Client: Which surface of large ribosomal subunit protein uL22 does this minibinder cover?
The target sequence is MSKALLRFVRLSPTKARLIARQIQGMNAELAIASLEFTPNKAARVLSKVVASAVANGSLDAKSALIVSCRVDAGPVLRRSIPRAKGRATAIRKPTSHVFVEVAEGKEMKSSKSHKKNQAEGK
The starting binder is NGEEYAYLMYIYRRLLYIKRELRRAYYKAKGEGKEKAAFRAEVMYHPTKIMIVLTESDMEEVANQ

Computed backbone of the complex, before any changes:
């Protein structure tokens, strides 16, 4: 089992959580590729975090599963937008903390499927 | 913003169609033993699901403005 953490990412926690729910339980290779094809900033960040979790455990993405993908709200960053007459307006930029945990699927899958002639279920 | 809602609804309907087509392609490829093609369809299917969920969220936000 391996994990990766990316903190203080400028992402909306609400949108990132929607994506995190969709990739929960997915094969890591599939999730990384799928997230890269998703035209959304949070999806691209999540793809990188999943890839990092796989790499941190030296896992093969083809056999790794996403056990947990969780997004926590981080601090809200405040920025000033220049306005007329030298005034500035504060804006808020949400941040998120992204946690991904992957498990080695090698022991969970029956790659010895040449034993498939044991009990043929439906 | 009623124009934005209508546009999001248009996108949503197209995403639902694409999702159905990708599911059909996946099923066909898998049934023919075409593992690489099935993987490609599956890779495209999940982004479509994600975008559907995100579009639904945006539609709710716009409807509540």
């Amino acid at each position: 089992m391996s994990k990766a953490l990316l903190r203080f990412v400028r992402l909306s926690p609400t949108k990132a959580r929607l994506i995190a729910r969709q990739i929960q339980g997915m094969n890591a290779e599939l999730a990384i590729a799928s997230l890269e094809f998703t035209p959304n900033k949070a999806a691209r960040v999540l793809s990188k975090v999943v890839a990092s979790a796989v790499a941190n455990g030296s896992l093969d993405a083809k056999s790794a599963l996403i056990v947990s993908c969780r997004v926590d709200a981080g601090p809200v960053l405040r920025r000033s937008i220049p306005r007329a007459k030298g005034r500035a307006t504060a804006i808020r930029k949400p941040t998120s903390h992204v946690f991904v945990e992957v498990a080695e699927g090698k022991e969970m899958k029956s790659s010895k499927s040449h034993k498939k002639n044991q009990a043929e279920g439906k | 913003n009623g124009e934005e809602y209508a546009y999001l609804m248009y996108i949503y309907r197209r995403l639902l169609y694409i999702k159905r087509e990708l599911r059909r392609a996946y099923y066909k490829a898998k049934g023919e033993g075409k593992e690489k093609a099935a993987f490609r369809a599956e890779v495209m299917y999940h982004p479509t699901k994600i975008m559907i969920v995100l579009t639904e969220s945006d539609m709710e936000e716009v409807a509540n403005q």

Consultant: The binder's second helix lies across a mostly helical patch, running from the target's E29, L30 and F37 past loop residues T38 to N40 and on to I19, L18 and K15. All structures and binding outcomes here are computed predictions, not measurements.

Client: For the first round, assess whether E42L in the binder damages binding.

Consultant: It doesn't; predicted binding improves, and this becomes the working design. Both side chains rest against the target's L30, but leucine probably suits that nonpolar neighbour better than a charged glutamate. The gain comes although binder V43 loses its contact with L30 and its backbone hydrogen bond to target S34.

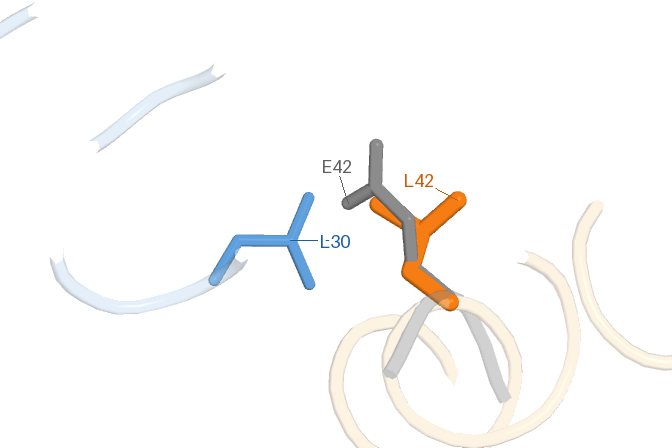
E42L beside target L30, with the old side chain gray, the new one orange and target residues blue. Only one of the repeated predictions is pictured each time, with dashes for its possible hydrogen bonds; only those that persist from model to model count as bonds in the text.

Client: Characterise the effect of L54F.

Consultant: Strongly unfavourable: predicted binding falls sharply. L54 nestles among the target's L18, I19 and N40. With phenylalanine there is no reliable pose to inspect, so crowding by the ring is only a guess.

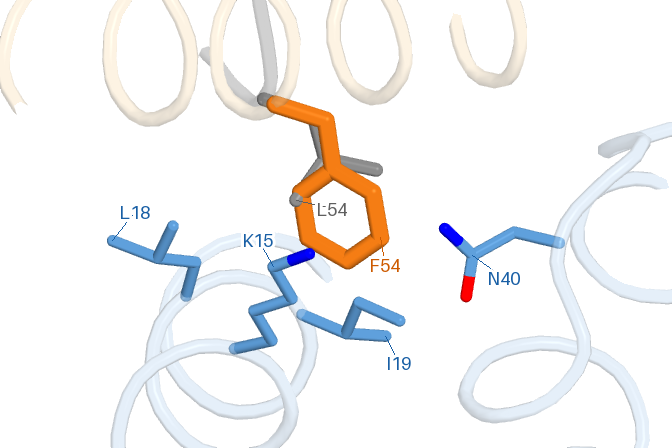
L54F with target K15, L18, I19 and N40.

Client: Would L42E, M44E and S57D together leave binding unaffected?

Consultant: No, it is predicted to drop. Position 42 still touches target L30 but reverts to the less favoured glutamate, and E44 gives up methionine's contact with target F37. D57, where serine only grazed the target, meets L18 and forms a salt bridge with K15. That apparently cannot offset the lost nonpolar side chains.

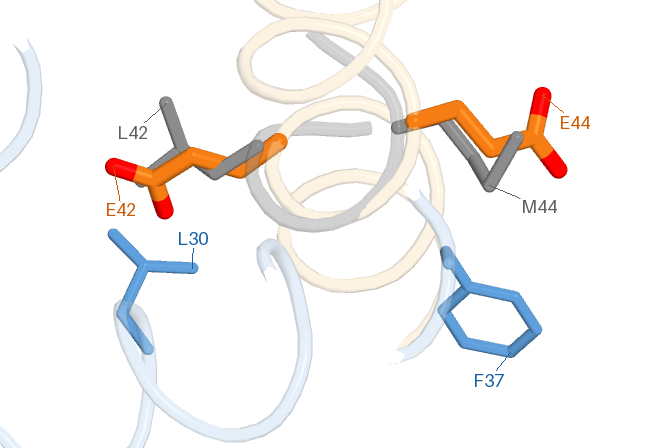
L42E and M44E with target L30 and F37.

Client: Does L42F damage binding?

Consultant: It does; predicted binding suffers badly. Phenylalanine still meets target L30, and binder V43 regains contact there, while binder V53 loses target Q22. These small changes hardly explain so large a fall, though a rigid ring may fit less well than leucine.

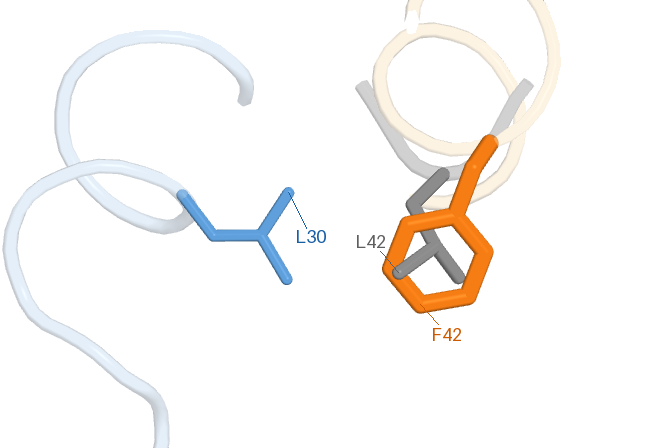
L42F beside target L30.

Client: What is the effect of R23F, H46Y and S57H?

Consultant: Favourable: predicted binding improves, and all three enter the working design. In the binder's first helix, F23 reaches A119 and E120 in the target's tail, where arginine had no lasting contact. Y46 keeps histidine's partners, target M26 and L30. H57 settles against target K15 and L18, which serine hardly reached. Added contact surface may help, but this round cannot apportion the credit.

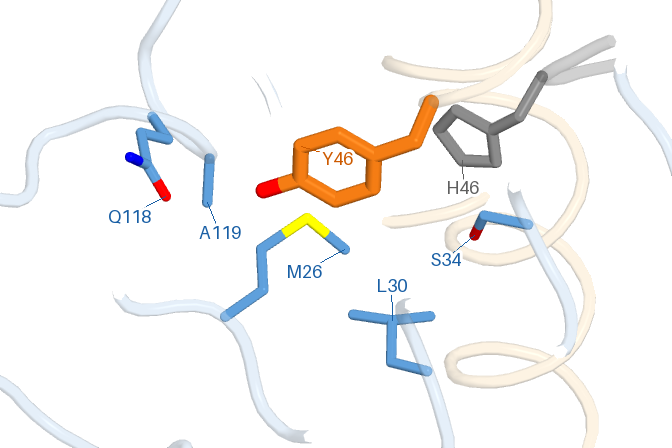
H46Y with target M26, L30, S34, Q118 and A119.

Client: Is it true that P47A would leave binding unaffected?

Consultant: No, computed binding rises, so A47 is kept. Proline touched the target's S34, F37 and T38; alanine retains F37 and T38, and binder V43 recovers its backbone hydrogen bond to S34. Proline lacks the amide hydrogen that a helix needs, so replacing it plausibly lets this stretch sit more regularly.

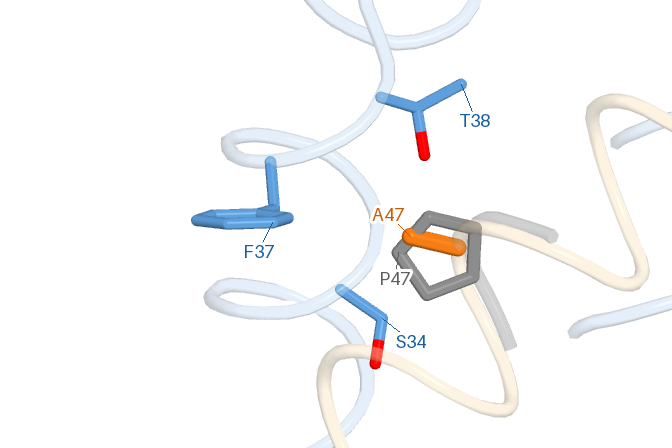
P47A with target S34, F37 and T38.

Client: Assess whether L42N with A47M harms binding.

Consultant: It doesn't; predicted binding is stable, and the working design stays as it is. N42 remains against target L30 and adds a hydrogen bond to target H114. M47 keeps target F37 and T38, though binder I50 loses T38. Either both substitutions are tolerated or their effects cancel.

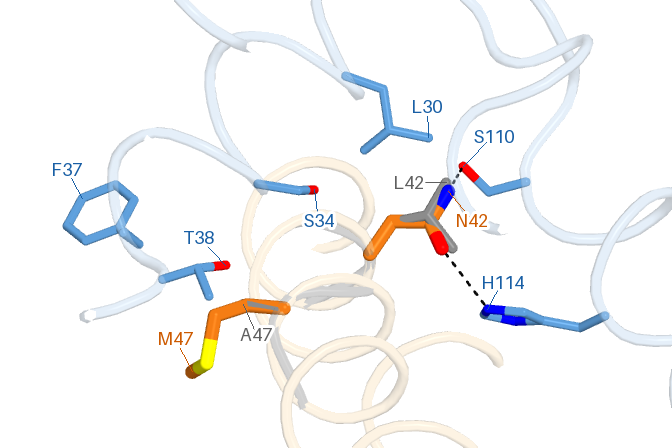
A47M and L42N, with the old binder overlaid on the new pose, near target L30, F37, T38 and H114.

Client: Characterise V43I combined with D58P.

Consultant: Very unfavourable: predicted binding drops steeply. I43 keeps valine's links to target A33 and S34 and adds F37. P58 forfeits aspartate's salt bridge to target K15, and binder H57 slips from K15 to T14. I suspect the lost charge pair and a proline in the helix, but isoleucine may contribute.

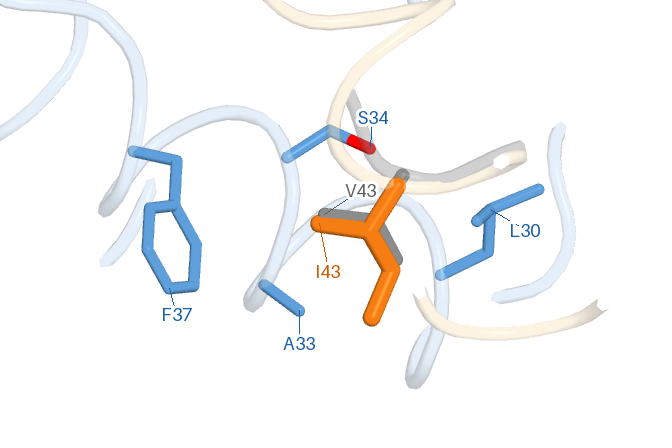
V43I with target L30, A33, S34 and F37.

Client: Would L54E leave binding unchanged?

Consultant: No, it is expected to fall a long way. In the working design, leucine touches the target's I19 and N40. Glutamate makes a hydrogen bond to N40 but loses I19, and binder M51 parts from target T38. A polar bond seems a poor exchange for nonpolar contact here.

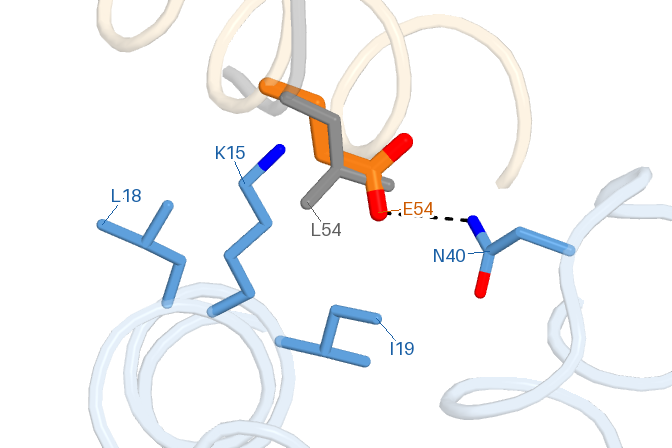
L54E with target K15, L18, I19 and N40.

Client: Does L54F damage binding in the present working design?

Consultant: It does; predicted binding suffers. This time there is a pose, in which the ring adds target K15 and L18 to leucine's I19 and N40. Meanwhile, binder I50, M51 and H57 lose I19, T38 and K15 respectively. The ring appears to gain its contacts at its neighbours' expense.

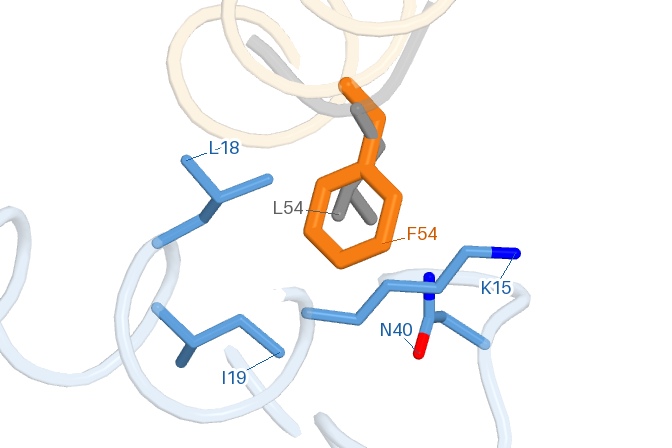
L54F among target K15, L18, I19 and N40.

Client: How do A47E and M51R affect binding?

Consultant: Unfavourably: computed binding declines. E47 keeps alanine's contacts with target F37 and T38, but R51 only brushes T38 and P39, where methionine sat firmly. Binder M44 also loses F37, and I50 loses T38. Charged side chains probably suit this uncharged stretch poorly, though either substitution could be responsible.

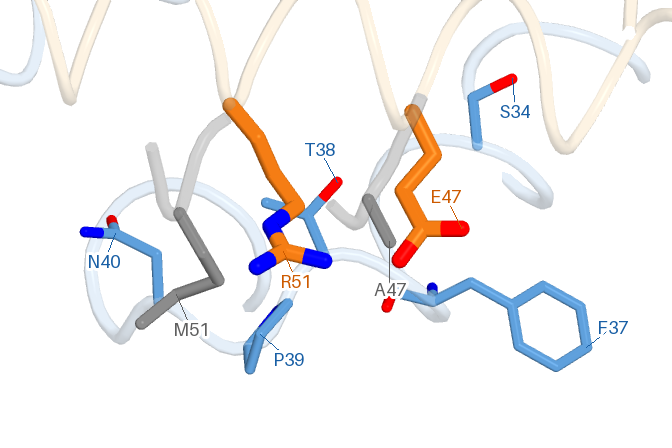
A47E and M51R with target F37, T38, P39 and N40.

Client: Is binding unaffected by M44A, L54A and D58H together?

Consultant: No, predicted binding drops heavily. A44 scarcely reaches methionine's partner, target F37. A54 loses target I19 and only skims N40, while H58 lacks the salt bridge to target K15. The pose shifts, and binder M51 leaves target T38. Several likely anchors go at once, so their individual worth is unclear.

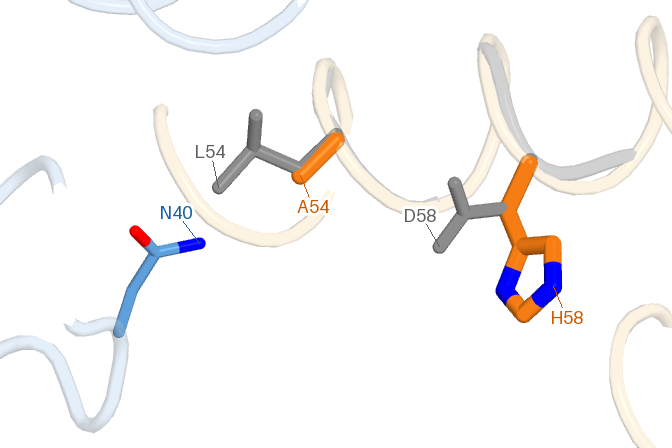
L54A and D58H near target N40, with the old binder overlaid on the new pose.

Client: Assess whether V43Q, Y46M and A47W damage binding.

Consultant: They do; modelled binding suffers severely. Q43 keeps valine's links to target A33 and S34, adding a hydrogen bond to A33's backbone. M46 still meets target M26 and L30, and W47 still meets F37 and T38. However, binder I50 and M51 both lose T38. Bulky tryptophan may prop the helix away, although it is not tested alone.

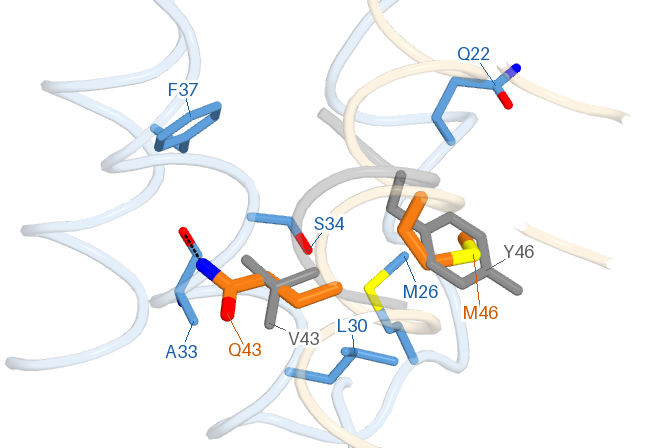
V43Q and Y46M with target M26, L30, A33, S34 and F37.

Client: Characterise the effect of L54Y.

Consultant: Unfavourable: predicted binding weakens. Tyrosine keeps leucine's contacts with target I19 and N40, adds L18 and K15, and forms a hydrogen bond to K15's backbone. Yet binder M51 again loses target T38, as with phenylalanine, glutamate and alanine at 54. Leucine's shape seems to seat this part of the helix best.

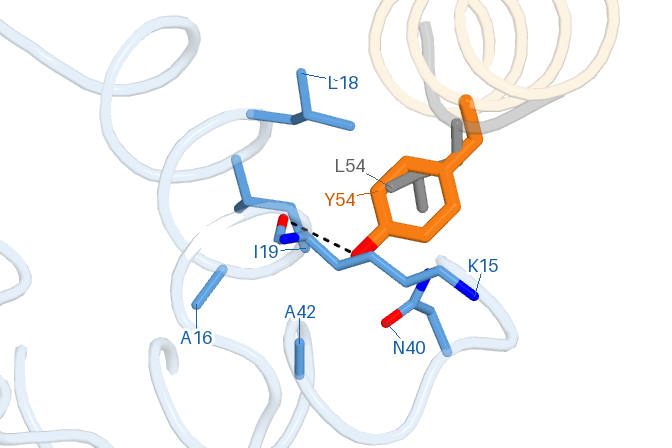
L54Y with target K15, L18, I19 and N40.

Client: Would I18R with V43A leave binding as it is?

Consultant: No, predicted binding rises, and both join the working design. Binder position 18, in the first helix, has no consistent target contact before or after. A43 preserves valine's contact with target A33 and the backbone hydrogen bond to S34, and it gains F37, as does binder R40. A smaller side chain may allow a closer approach, but an indirect effect of R18 remains possible.

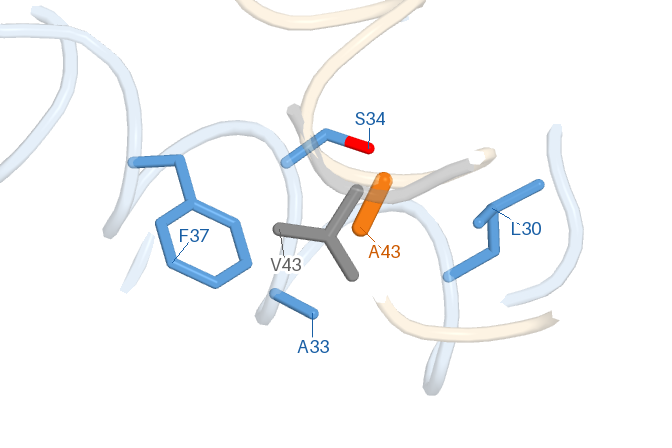
V43A with target L30, A33, S34 and F37, the old binder overlaid on the new pose.

Client: Does Y46H damage binding?

Consultant: It doesn't; predicted binding holds steady, and Y46 stays. Either ring lies against target M26 and L30. This suggests that the earlier gain alongside H46Y owes more to R23F or S57H, although the surrounding binder has since changed.

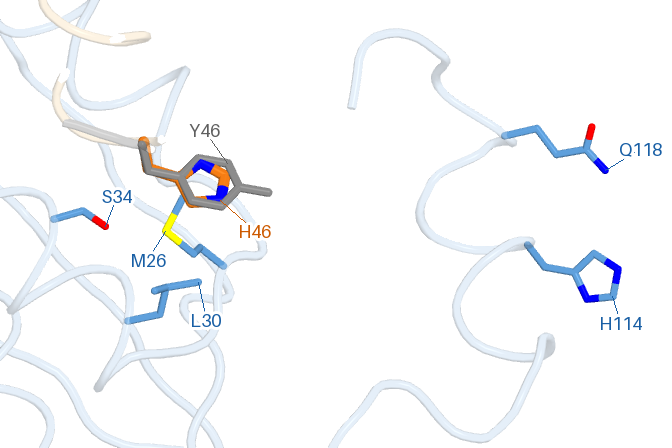
Y46H with target M26, L30, S34, H114 and Q118.

Client: Which design is best overall?

Consultant: The one carrying I18R, R23F, E42L, V43A, H46Y, P47A and S57H. It is predicted to bind far better than the starting binder, with a confidently modelled interface.
Its sequence is NGEEYAYLMYIYRRLLYRKRELFRAYYKAKGEGKEKAAFRALAMYYATKIMIVLTEHDMEEVANQ

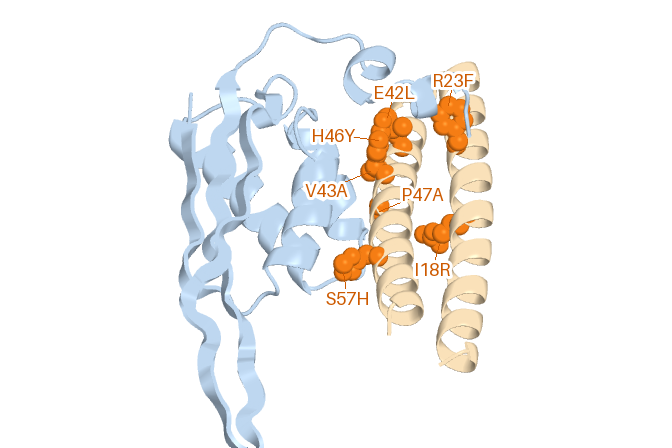
The final complex, with the target pale blue, the binder pale orange and side chains that differ from the start as orange spheres.

Client: So what does this target want from a binder?

Consultant: The predictions favour a helix with a largely nonpolar face. At one end, binder F39, L42 and Y46 gather around target L30. Leucine beats glutamate and phenylalanine at 42, while tyrosine or histidine serves at 46. Around target F37, the best design has alanines at 43 and 47, alongside R40 and M44.

Further along, binder I50, M51, V53 and L54 cover the target's L18, I19, Q22 and the T38 to N40 loop. Position 54 looks especially selective, with leucine preferred to every alternative tried. At the far end, binder H57 lies against target K15 and L18, and the acidic D58 pairs with K15.

The predictions argue against proline within this helix, aromatic rings at 42 or 54, and charge at 54. More tentatively, because the evidence comes from combined substitutions, they also discourage shrinking 44 or 54, placing charge at 44, 47 or 51, putting tryptophan at 47, and giving up the salt bridge at 58.